# Reading an antibody interface on a Jannaschia Aha1-like protein

A tryptophan, set in a helix rich in charged residues, is the landmark of this site. The target is the Activator of Hsp90 ATPase homologue 1/2-like C-terminal domain-containing protein from Jannaschia, and the binder is an antibody Fv.

Target: MMQVFTVRRSRRFAQRPSRVFDAWLDPALRAQFETPEGSGMSHVTLATQEGESGEILIAPGDTEVGRMFDTIRILQPGRLAVVHGWGVFGGNPAMTMQNVFDVTPDGDGCTFTGTSQMVVLGEQPTEADVARGWDDMLDRFAGVLERTSQED

Starting design: VH: QVQLVESGGGVVQPGRSLRLSCAASGFDLKKENMHWVRQAPGKGLEWVAVMDSYKGETDYVDSVKGRFTISRDNSKNTLYLQMNRLRAEDTAVYYCARPYGVVNVAHIFLYLGGMDVWGQGTTVTVSS VL: DIQMTQSPSSLSASVGDRVTITCRASQGNSNDLGWYQQKPGKAPKRLIYARNNLASGVPSRFSGSGSGTEFTLTISSVQPEDFVTYYCLQSNDTPYTFGGGTKVEIK

Structure prediction before any mutation:
């Protein structure tokens, strides 16, 4: 079965928009919320600039099950990133996506919105799986923001 | 400890109904895709149904579509399987199962598949 | 629907033997393939997930391999507790489908 869906998740943060956006792309922080310890994932390459490509290895138990690739297509510092990605599992193409990250002022803080537009070859991940993944990652990101805000 | 405990099995006549329960502990049931799997006496395992964690969408094996309904009560952390118009071929041990933890990478959610937590099962016997 | 053909349906082995069990999928892209052990009267226990990943607490004598449509569970040196039934499961597409099972018997 092939799936086509869009997931949009938003989270309010007390930090200013530029702080939140910069943290989201900060290579020193990304592993803590994207590929946390125990997840079975690690960055092979981190894309940080417009036009750069990144790669994540997925190897729980030290055995590769897949890889994710992305390329930053649009980067408007402090506000917006548009990233195109695709994934390979078991040596087979599995999915493609467009991911949009935007940050807008919201009172004294901001609202971060993540949007994934997905084509998935097969029944996994489902729309629900992707929505849960966003929520879990935003929870971890909030923790990173709190720790680094105290240091600032 | 993560645990699933099924109940509600019994002996019933064909055409009757039963409702199975699966009480979850050690994790939040509403955050997981939850499954039912059955095993007829002396036979192999058969997947029956799933309820997803996001919108509560369901899917079923063809042989039970229209007769079985999966549902949950989040306040009781409990999954249900309503089985209507039971047939002799529905005779089985019924397990509830939680899928292996989903690997989430930013906006991409990897489902590694399979079930890492199983209940002990509850027996349903449909006989005249 | 993806059909899983598991072979053999049974086999005999002595303690210490290498045992190989095979599952074949009716179509490719079954990357989410697992192996399960079931003792009589008990719930299944996951051994292998995502083709070749050893589940936590499972002895290293168990391994999985394969890709595309052909998958293999190997027990490198069968122990007395391993003479039970094994199933493969594809959980990539609903309906999820199990192989027919393989009973490993003491010779």
């Amino acid at each position: 079965m092939m799936q086509v869906f869009t997931v949009r998740r938003s989270r309010r943060f007390a930090q200013r928009p530029s702080r939140v956006f910069d943290a989201w792309l900060d290579p020193a922080l990304r592993a803590q919320f994207e590929t946390p310890e125990g997840s079975g994932m690690s960055h092979v390459t981190l894309a940080t600039q417009e036009g750069e490509s990144g790669e994540i290895l997925i190897a729980p138990g030290d055995t590769e099950v897949g890889r994710m690739f992305d390329t930053i297509r649009i980067l408007q510092p402090g506000r917006l990133a548009v990233v195109h990605g695709w994934g390979v599992f078991g040596g087979n193409p599995a999915m493609t996506m467009q991911n949009v990250f935007d940050v807008t002022p919201d009172g004294d803080g901001c609202t971060f919105t993540g949007t994934s537009q997905m084509v998935v070859l097969g029944e996994q991940p489902t729309e629900a799986d992707v929505a849960r993944g966003w929520d879990d990652m935003l929870d971890r990101f909030a923790g990173v923001l709190e720790r680094t805000s105290q240091e600032d | 400890q993560v645990q699933l405990v099924e109940s509600g099995g019994g002996v019933v006549q064909p055409g009757r109904s039963l409702r199975l329960s699966c009480a979850a502990s050690g994790f939040d049931l509403k955050k997981e895709n939850m499954h039912w799997v059955r095993q007829a006496p002396g036979k192999g395992l058969e997947w029956v149904a799933v309820m997803d964690s996001y919108k509560g969408e369901t899917d079923y094996v063809d042989s039970v579509k229209g007769r079985f309904t999966i549902s949950r009560d989040n306040s009781k952390n409990t999954l249900y399987l309503q089985m209507n118009r039971l047939r002799a071929e529905d005779t089985a041990v019924y397990y509830c199962a939680r899928p292996y933890g989903v690997v989430n990478v930013a906006h991409i959610f990897l489902y590694l598949g399979g079930m890492d937590v199983w209940g002990q099962g509850t027996t349903v016997t449909v006989s005249s | 629907d993806i059909q899983m053909t598991q072979s053999p349906s049974s086999l005999s082995a002595s303690v210490g033997d290498r045992v190989t069990i095979t599952c074949r999928a009716s179509q490719g892209n079954s990357n989410d393939l697992g192996w399960y052990q079931q003792k009589p009267g008990k719930a299944p226990k996951r051994l292998i997930y995502a083709r070749n990943n050893l589940a936590s607490g499972v002895p290293s004598r168990f391994s999985g391999s394969g890709s595309g449509t052909e998958f293999t569970l190997t027990i490198s040196s069968v122990q007395p507790e391993d003479f039970v039934t094994y199933y493969c499961l594809q959980s990539n597409d609903t309906p999820y489908t199990f192989g027919g099972g393989t009973k490993v018997e003491i010779k």

Every structure here is computed, and each swap's effect is inferred from the modelled interface rather than measured. Binder residues carry VH or VL and are numbered sequentially along each chain; all other residues are the target's. The baseline is the best design so far.

## Step 1

Problem: Does VL Y49R compromise predicted binding relative to the starting design?

Solution: Yes, it does. This framework swap trades an aromatic ring for a positive charge, but neither version settles into a reliable pose, so contacts cannot explain the decline. VL Tyr49 stays.

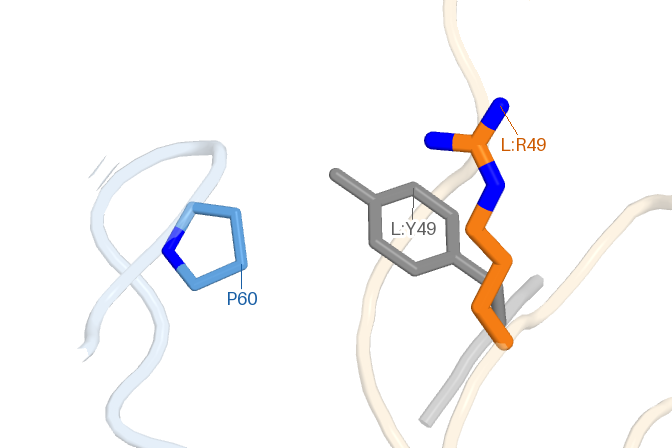
VL Y49R near Pro60, with the old side chain gray, the new one orange and target residues blue. These views use one predicted model apiece and draw its polar contacts as dashes; the text counts only contacts that most of the models share.

## Step 2

Problem: Is the VL D32Y variant predicted to be the better binder?

Solution: Yes, it is. A credible pose emerges, with VL Tyr32 of CDR-L1 lying against Gln124 in a target loop. The ring probably offers a packing surface that the small, charged aspartate lacks. This becomes the baseline.

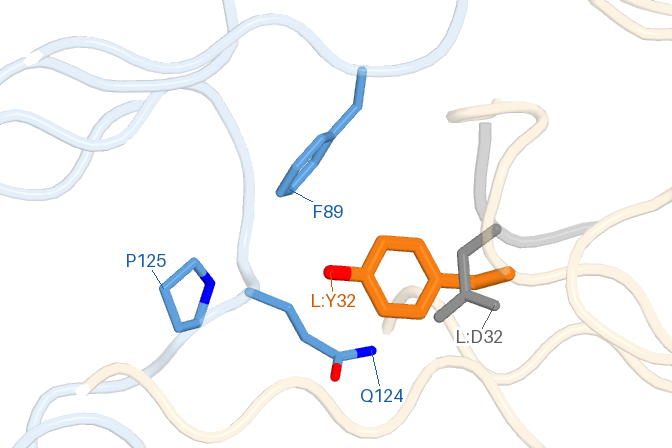
VL D32Y with Phe89, Gln124 and Pro125.

## Step 3

Problem: Is predicted binding lost with VH N104R/VL A50E?

Solution: Yes, it declines sharply, and the pose becomes uncertain. In the baseline, VH Asn104 of CDR-H3 rests on Met41, and VL Ala50 of CDR-L2 grazes Val65. Larger, charged side chains may suit these nonpolar strand residues poorly, though either swap could be responsible. Both are dropped.

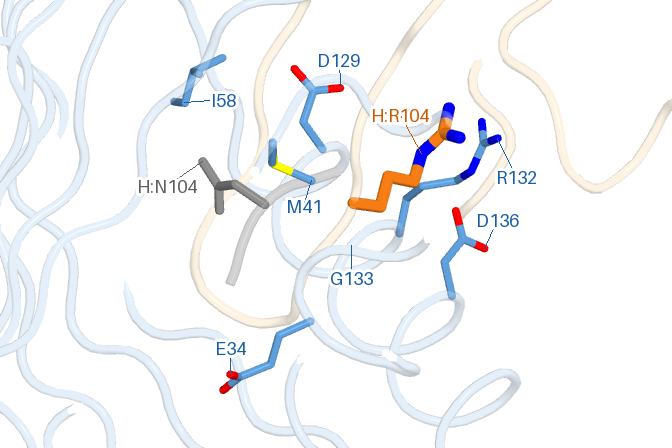
VH N104R overlaid on the earlier pose, near Met41, Ile58 and Asp136.

## Step 4

Problem: Does VH K31R improve or worsen modelled binding?

Solution: Neither; it looks neutral. VH Lys31 of CDR-H1 has a backbone hydrogen bond to Arg132 and a salt bridge with Asp139. Arginine keeps both and also pairs with Asp136, while VH Asn33 gains a hydrogen bond to Asp129. These additions may earn little because water competes for such partners. The lysine stays.

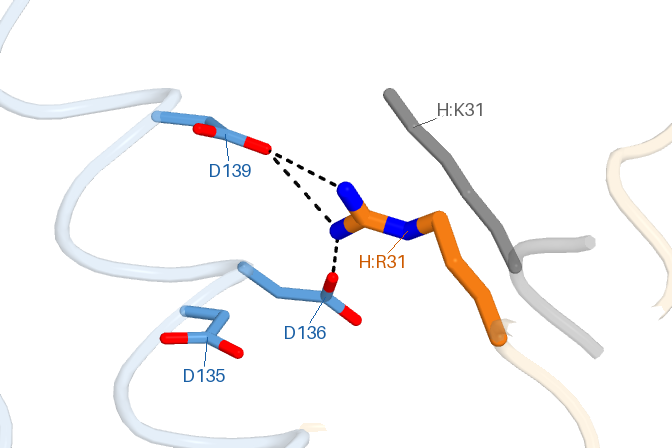
VH K31R with Asp135, Asp136 and Asp139.

## Step 5

Problem: How does VL N92Y compare with the baseline in predicted affinity?

Solution: It outperforms the baseline and is kept. VL Tyr92 of CDR-L3 retains the asparagine's backbone hydrogen bond to Gln124, packs against Gly122 and Glu123, and bonds to the Glu123 backbone. Covering more of this loop plausibly explains the gain.

CDR-H3 also adjusts. VH Val103 takes over Met41 from VH Val102 and VH Asn104 and reaches Ile58. VH Asn104 bonds to Asp136, and VH Val105 leaves Glu34.

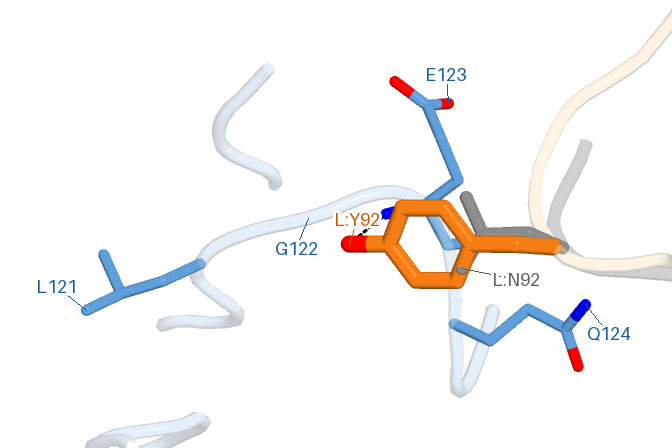
VL N92Y with Leu121, Gly122, Glu123 and Gln124.

## Step 6

Problem: Is VH H107G a predicted improvement over the baseline?

Solution: No, it is a long way backward, leaving no dependable pose. VH His107 of CDR-H3 packs against the helix tryptophan, Trp134. Glycine removes the ring and adds flexibility, probably costing the loop an anchor. The histidine stays.

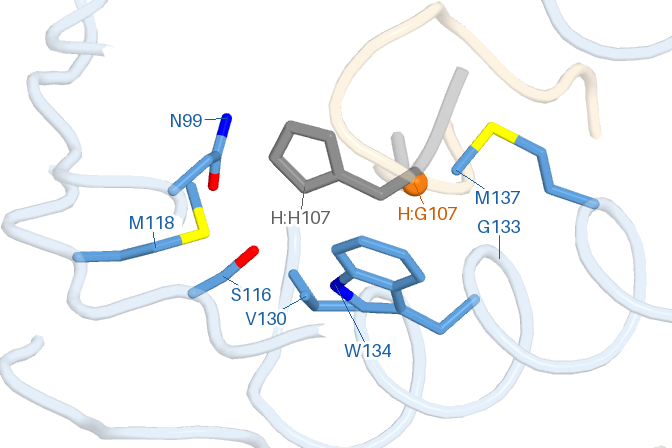
VH H107G with Ser116, Met118, Trp134 and Met137.

## Step 7

Problem: Does VH I108V/L112Y compromise predicted binding?

Solution: Yes, severely, and the pose is no longer reliable. In CDR-H3, VH Ile108 brushes Met68, Met95, Met118 and Gly133, while VH Leu112 sits on Val65. Valine may fall short of the methionines, or tyrosine may crowd Val65; the pair cannot tell us which. Neither is kept.

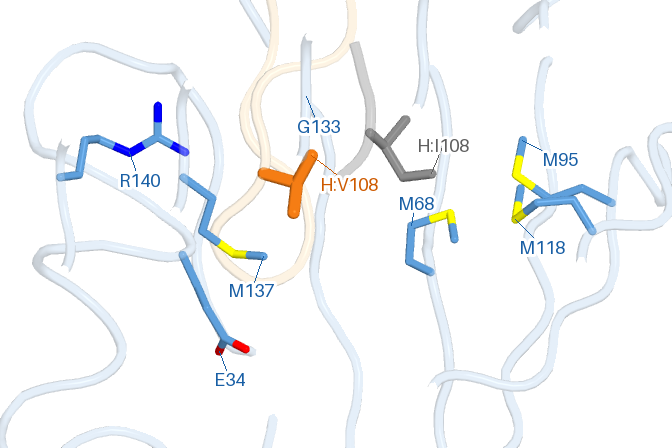
VH I108V overlaid on the earlier pose, near Met68, Met95 and Met118.

## Step 8

Problem: Is the VH A106P variant predicted to be the better binder?

Solution: No, it is predicted worse and is dropped. VH Ala106 of CDR-H3 makes a backbone-to-backbone hydrogen bond with Glu34. Proline, which has no amide hydrogen, loses it and packs against Glu34 and Met137 instead.

VH His107 gains bonds to Ser116 and the Trp134 backbone, and VH Ile108 reaches Pro125, but VH Asn104 loses Asp136 and VH Val105 loses Thr35. The bulkier residue seems to shift the loop unfavorably.

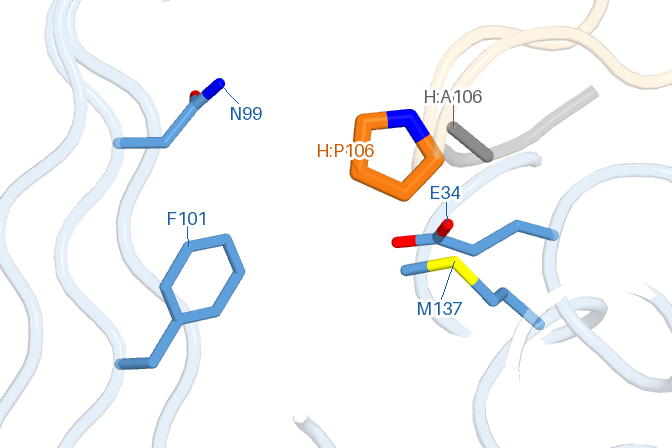
VH A106P with Glu34, Asn99, Phe101 and Met137.

## Step 9

Problem: Is predicted binding lost with VL S91R?

Solution: Yes, it falls steeply. Arginine preserves this CDR-L3 position's backbone hydrogen bond to Gln124, but neighboring VL Tyr92 loses both its hydrogen bonds and its packing on Glu123. New bonds from VL Thr94 to Glu123 and VH Asn33 to Asp129 do not compensate. The long side chain probably unseats the tyrosine, and the baseline stands.

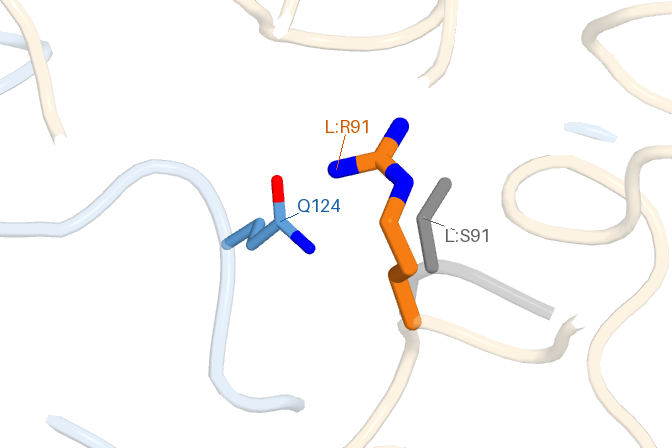
VL S91R with Gln124.

## Step 10

Problem: Does VH E32N/H107G/F109D improve or worsen modelled binding?

Solution: It worsens it greatly, with no trustworthy pose. The swaps remove the salt bridge from VH Glu32 of CDR-H1 to Arg132, the VH His107 ring on Trp134, and the VH Phe109 ring of CDR-H3 on Arg132. VH H107G alone causes a large drop in step 6, so the other two cannot be judged. All are discarded.

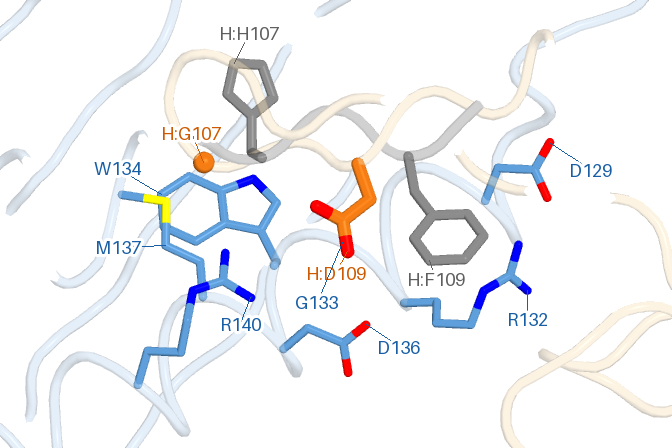
VH H107G/F109D with Asp129, Arg132, Trp134 and Asp136.

## Step 11

Problem: How does VH A106K compare with the baseline in expected affinity?

Solution: It falls short. Lysine keeps the backbone bond to Glu34, packs against Glu34, Ile56 and Met137, and forms a salt bridge with Asp70, but it also approaches the like-charged Arg30. As with proline, VH His107 gains Ser116 while VH Val105 loses Thr35. Together, the two variants suggest that this position prefers something small. Alanine stays.

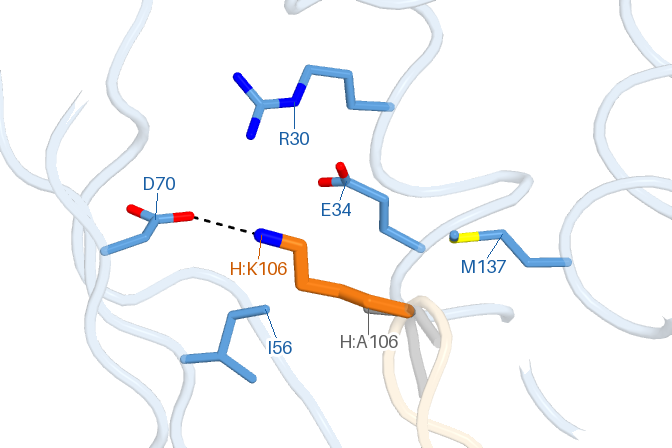
VH A106K with Arg30, Glu34, Ile56, Asp70 and Met137.

## Step 12

Problem: Is VH Y54N/V105Y a predicted improvement over the baseline?

Solution: No, it is far worse, and the pose is in doubt. VH Tyr54 of CDR-H2 covers Glu127, Ala128 and Ala131 on the helix, while VH Val105 nestles among Thr35, Met41, Ile56 and Ile58. Losing a ring at the first site or forcing one into the second could each explain the result. Neither swap is kept.

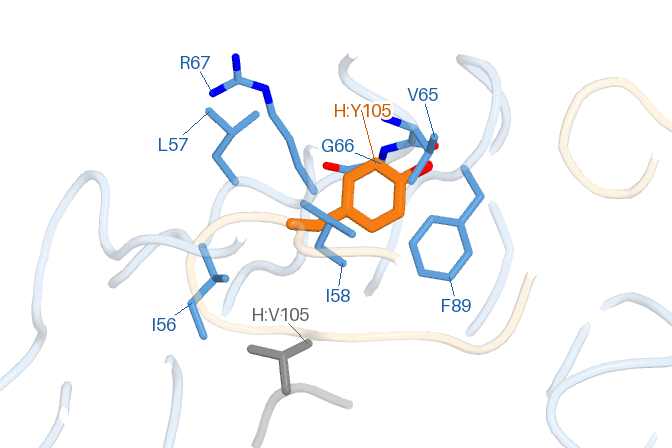
VH V105Y overlaid on the earlier pose, near Ile56, Ile58 and Val65.

## Step 13

Problem: Does VH Y54F/V105A/F109I compromise predicted binding?

Solution: No, it is a large improvement and becomes the baseline. VH Phe54 keeps the tyrosine's three helix contacts, so the hydroxyl appears dispensable. VH Ala105 retains Met41 and trades the valine's other partners for Ser39. VH Ile109 holds Arg132 and adds Gly133.

Nearby, VH Val103 reaches Pro60, and VH Asn104 makes a backbone-to-backbone bond with Ser39. Smaller side chains may let CDR-H3 sit closer, but no single swap can claim the gain.

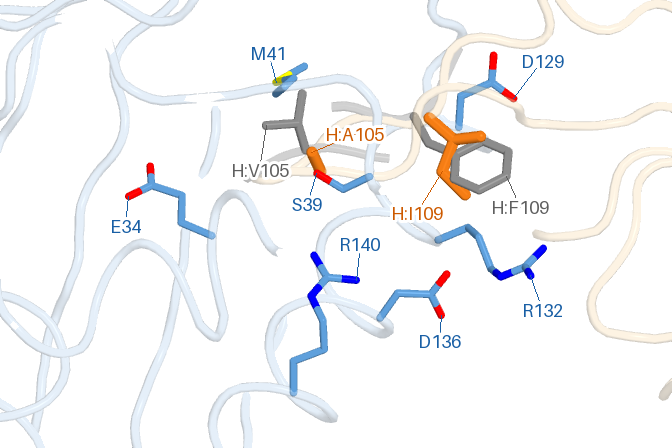
VH V105A/F109I with Ser39, Met41 and Arg132.

## Step 14

Problem: Is the VH K55F/VL S91N variant predicted to be the better binder?

Solution: Yes, and both swaps are kept. In CDR-H2, VH Phe55 replaces the lysine's salt bridge to Glu127 with packing on Glu127 and Ala128. VL Asn91 preserves the backbone bond to Gln124.

VH Phe54 leaves Glu127 and reaches Arg9. Arg132 loses its bonds to VH Lys31 and VH Glu32 but gains others from the VH Lys30 backbone and VH Ser53. Broader helix coverage may outweigh the lost salt bridges, although the two swaps are not tested separately.

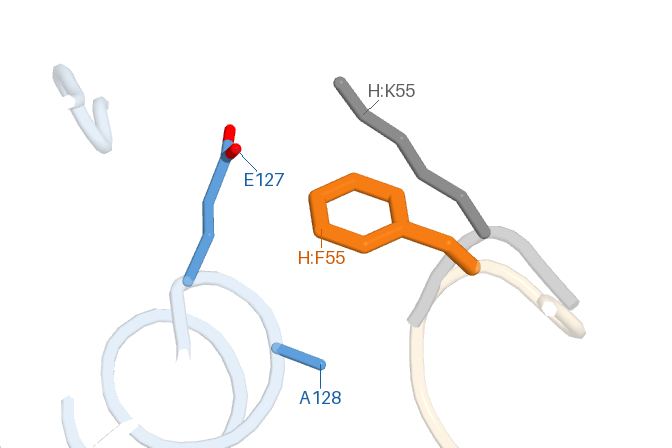
VH K55F with Glu127 and Ala128.

## The resulting design

The best design overall carries VH Y54F/K55F/V105A/F109I and VL D32Y/S91N/N92Y. It is predicted to bind far better than the start, with a confidently modelled interface.

Final design: VH: QVQLVESGGGVVQPGRSLRLSCAASGFDLKKENMHWVRQAPGKGLEWVAVMDSFFGETDYVDSVKGRFTISRDNSKNTLYLQMNRLRAEDTAVYYCARPYGVVNAAHIILYLGGMDVWGQGTTVTVSS VL: DIQMTQSPSSLSASVGDRVTITCRASQGNSNYLGWYQQKPGKAPKRLIYARNNLASGVPSRFSGSGSGTEFTLTISSVQPEDFVTYYCLQNYDTPYTFGGGTKVEIK

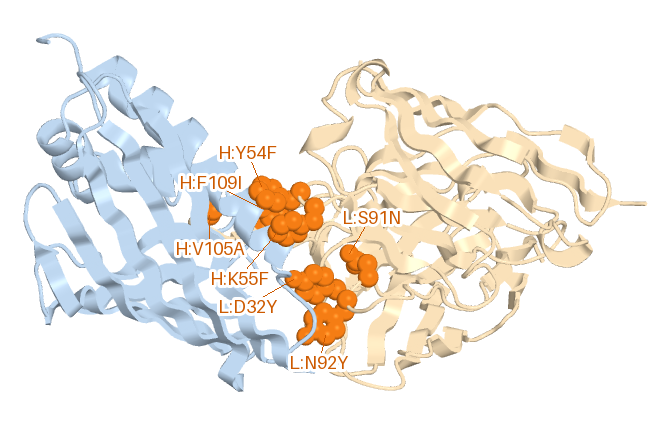
The final complex, with the target pale blue, the binder pale orange and side chains that differ from the start as orange spheres.

## What this target wants

The predictions favor aromatic rings against the Gly122–Gln124 loop: tyrosines at VL 32 and VL 92, each supported by a single swap. Beside them, VL 91 suits a compact polar residue.

On the helix, they favor keeping VH His107 against Trp134. With less certainty, since these swaps arrive in groups, they favor phenylalanines at VH 54 and VH 55 over Ala128, and isoleucine at VH 109 against Arg132.

Elsewhere in CDR-H3, the best model places nonpolar VH Val103 on Met41 and Ile58, VH Ile108 on Met68 and Pro125, and VH Leu110 on Phe89 and Pro125. VH Asn104 bonds to Ser39 and Asp136, and small alanines fill VH 105 and VH 106, the latter bonding to the Glu34 backbone.

The predictions argue against glycine at VH 107, proline or lysine at VH 106, and arginine at VL 49 or VL 91. Added salt bridges bring no predicted gain here; close packing with the backbone hydrogen bonds intact is what the models favor.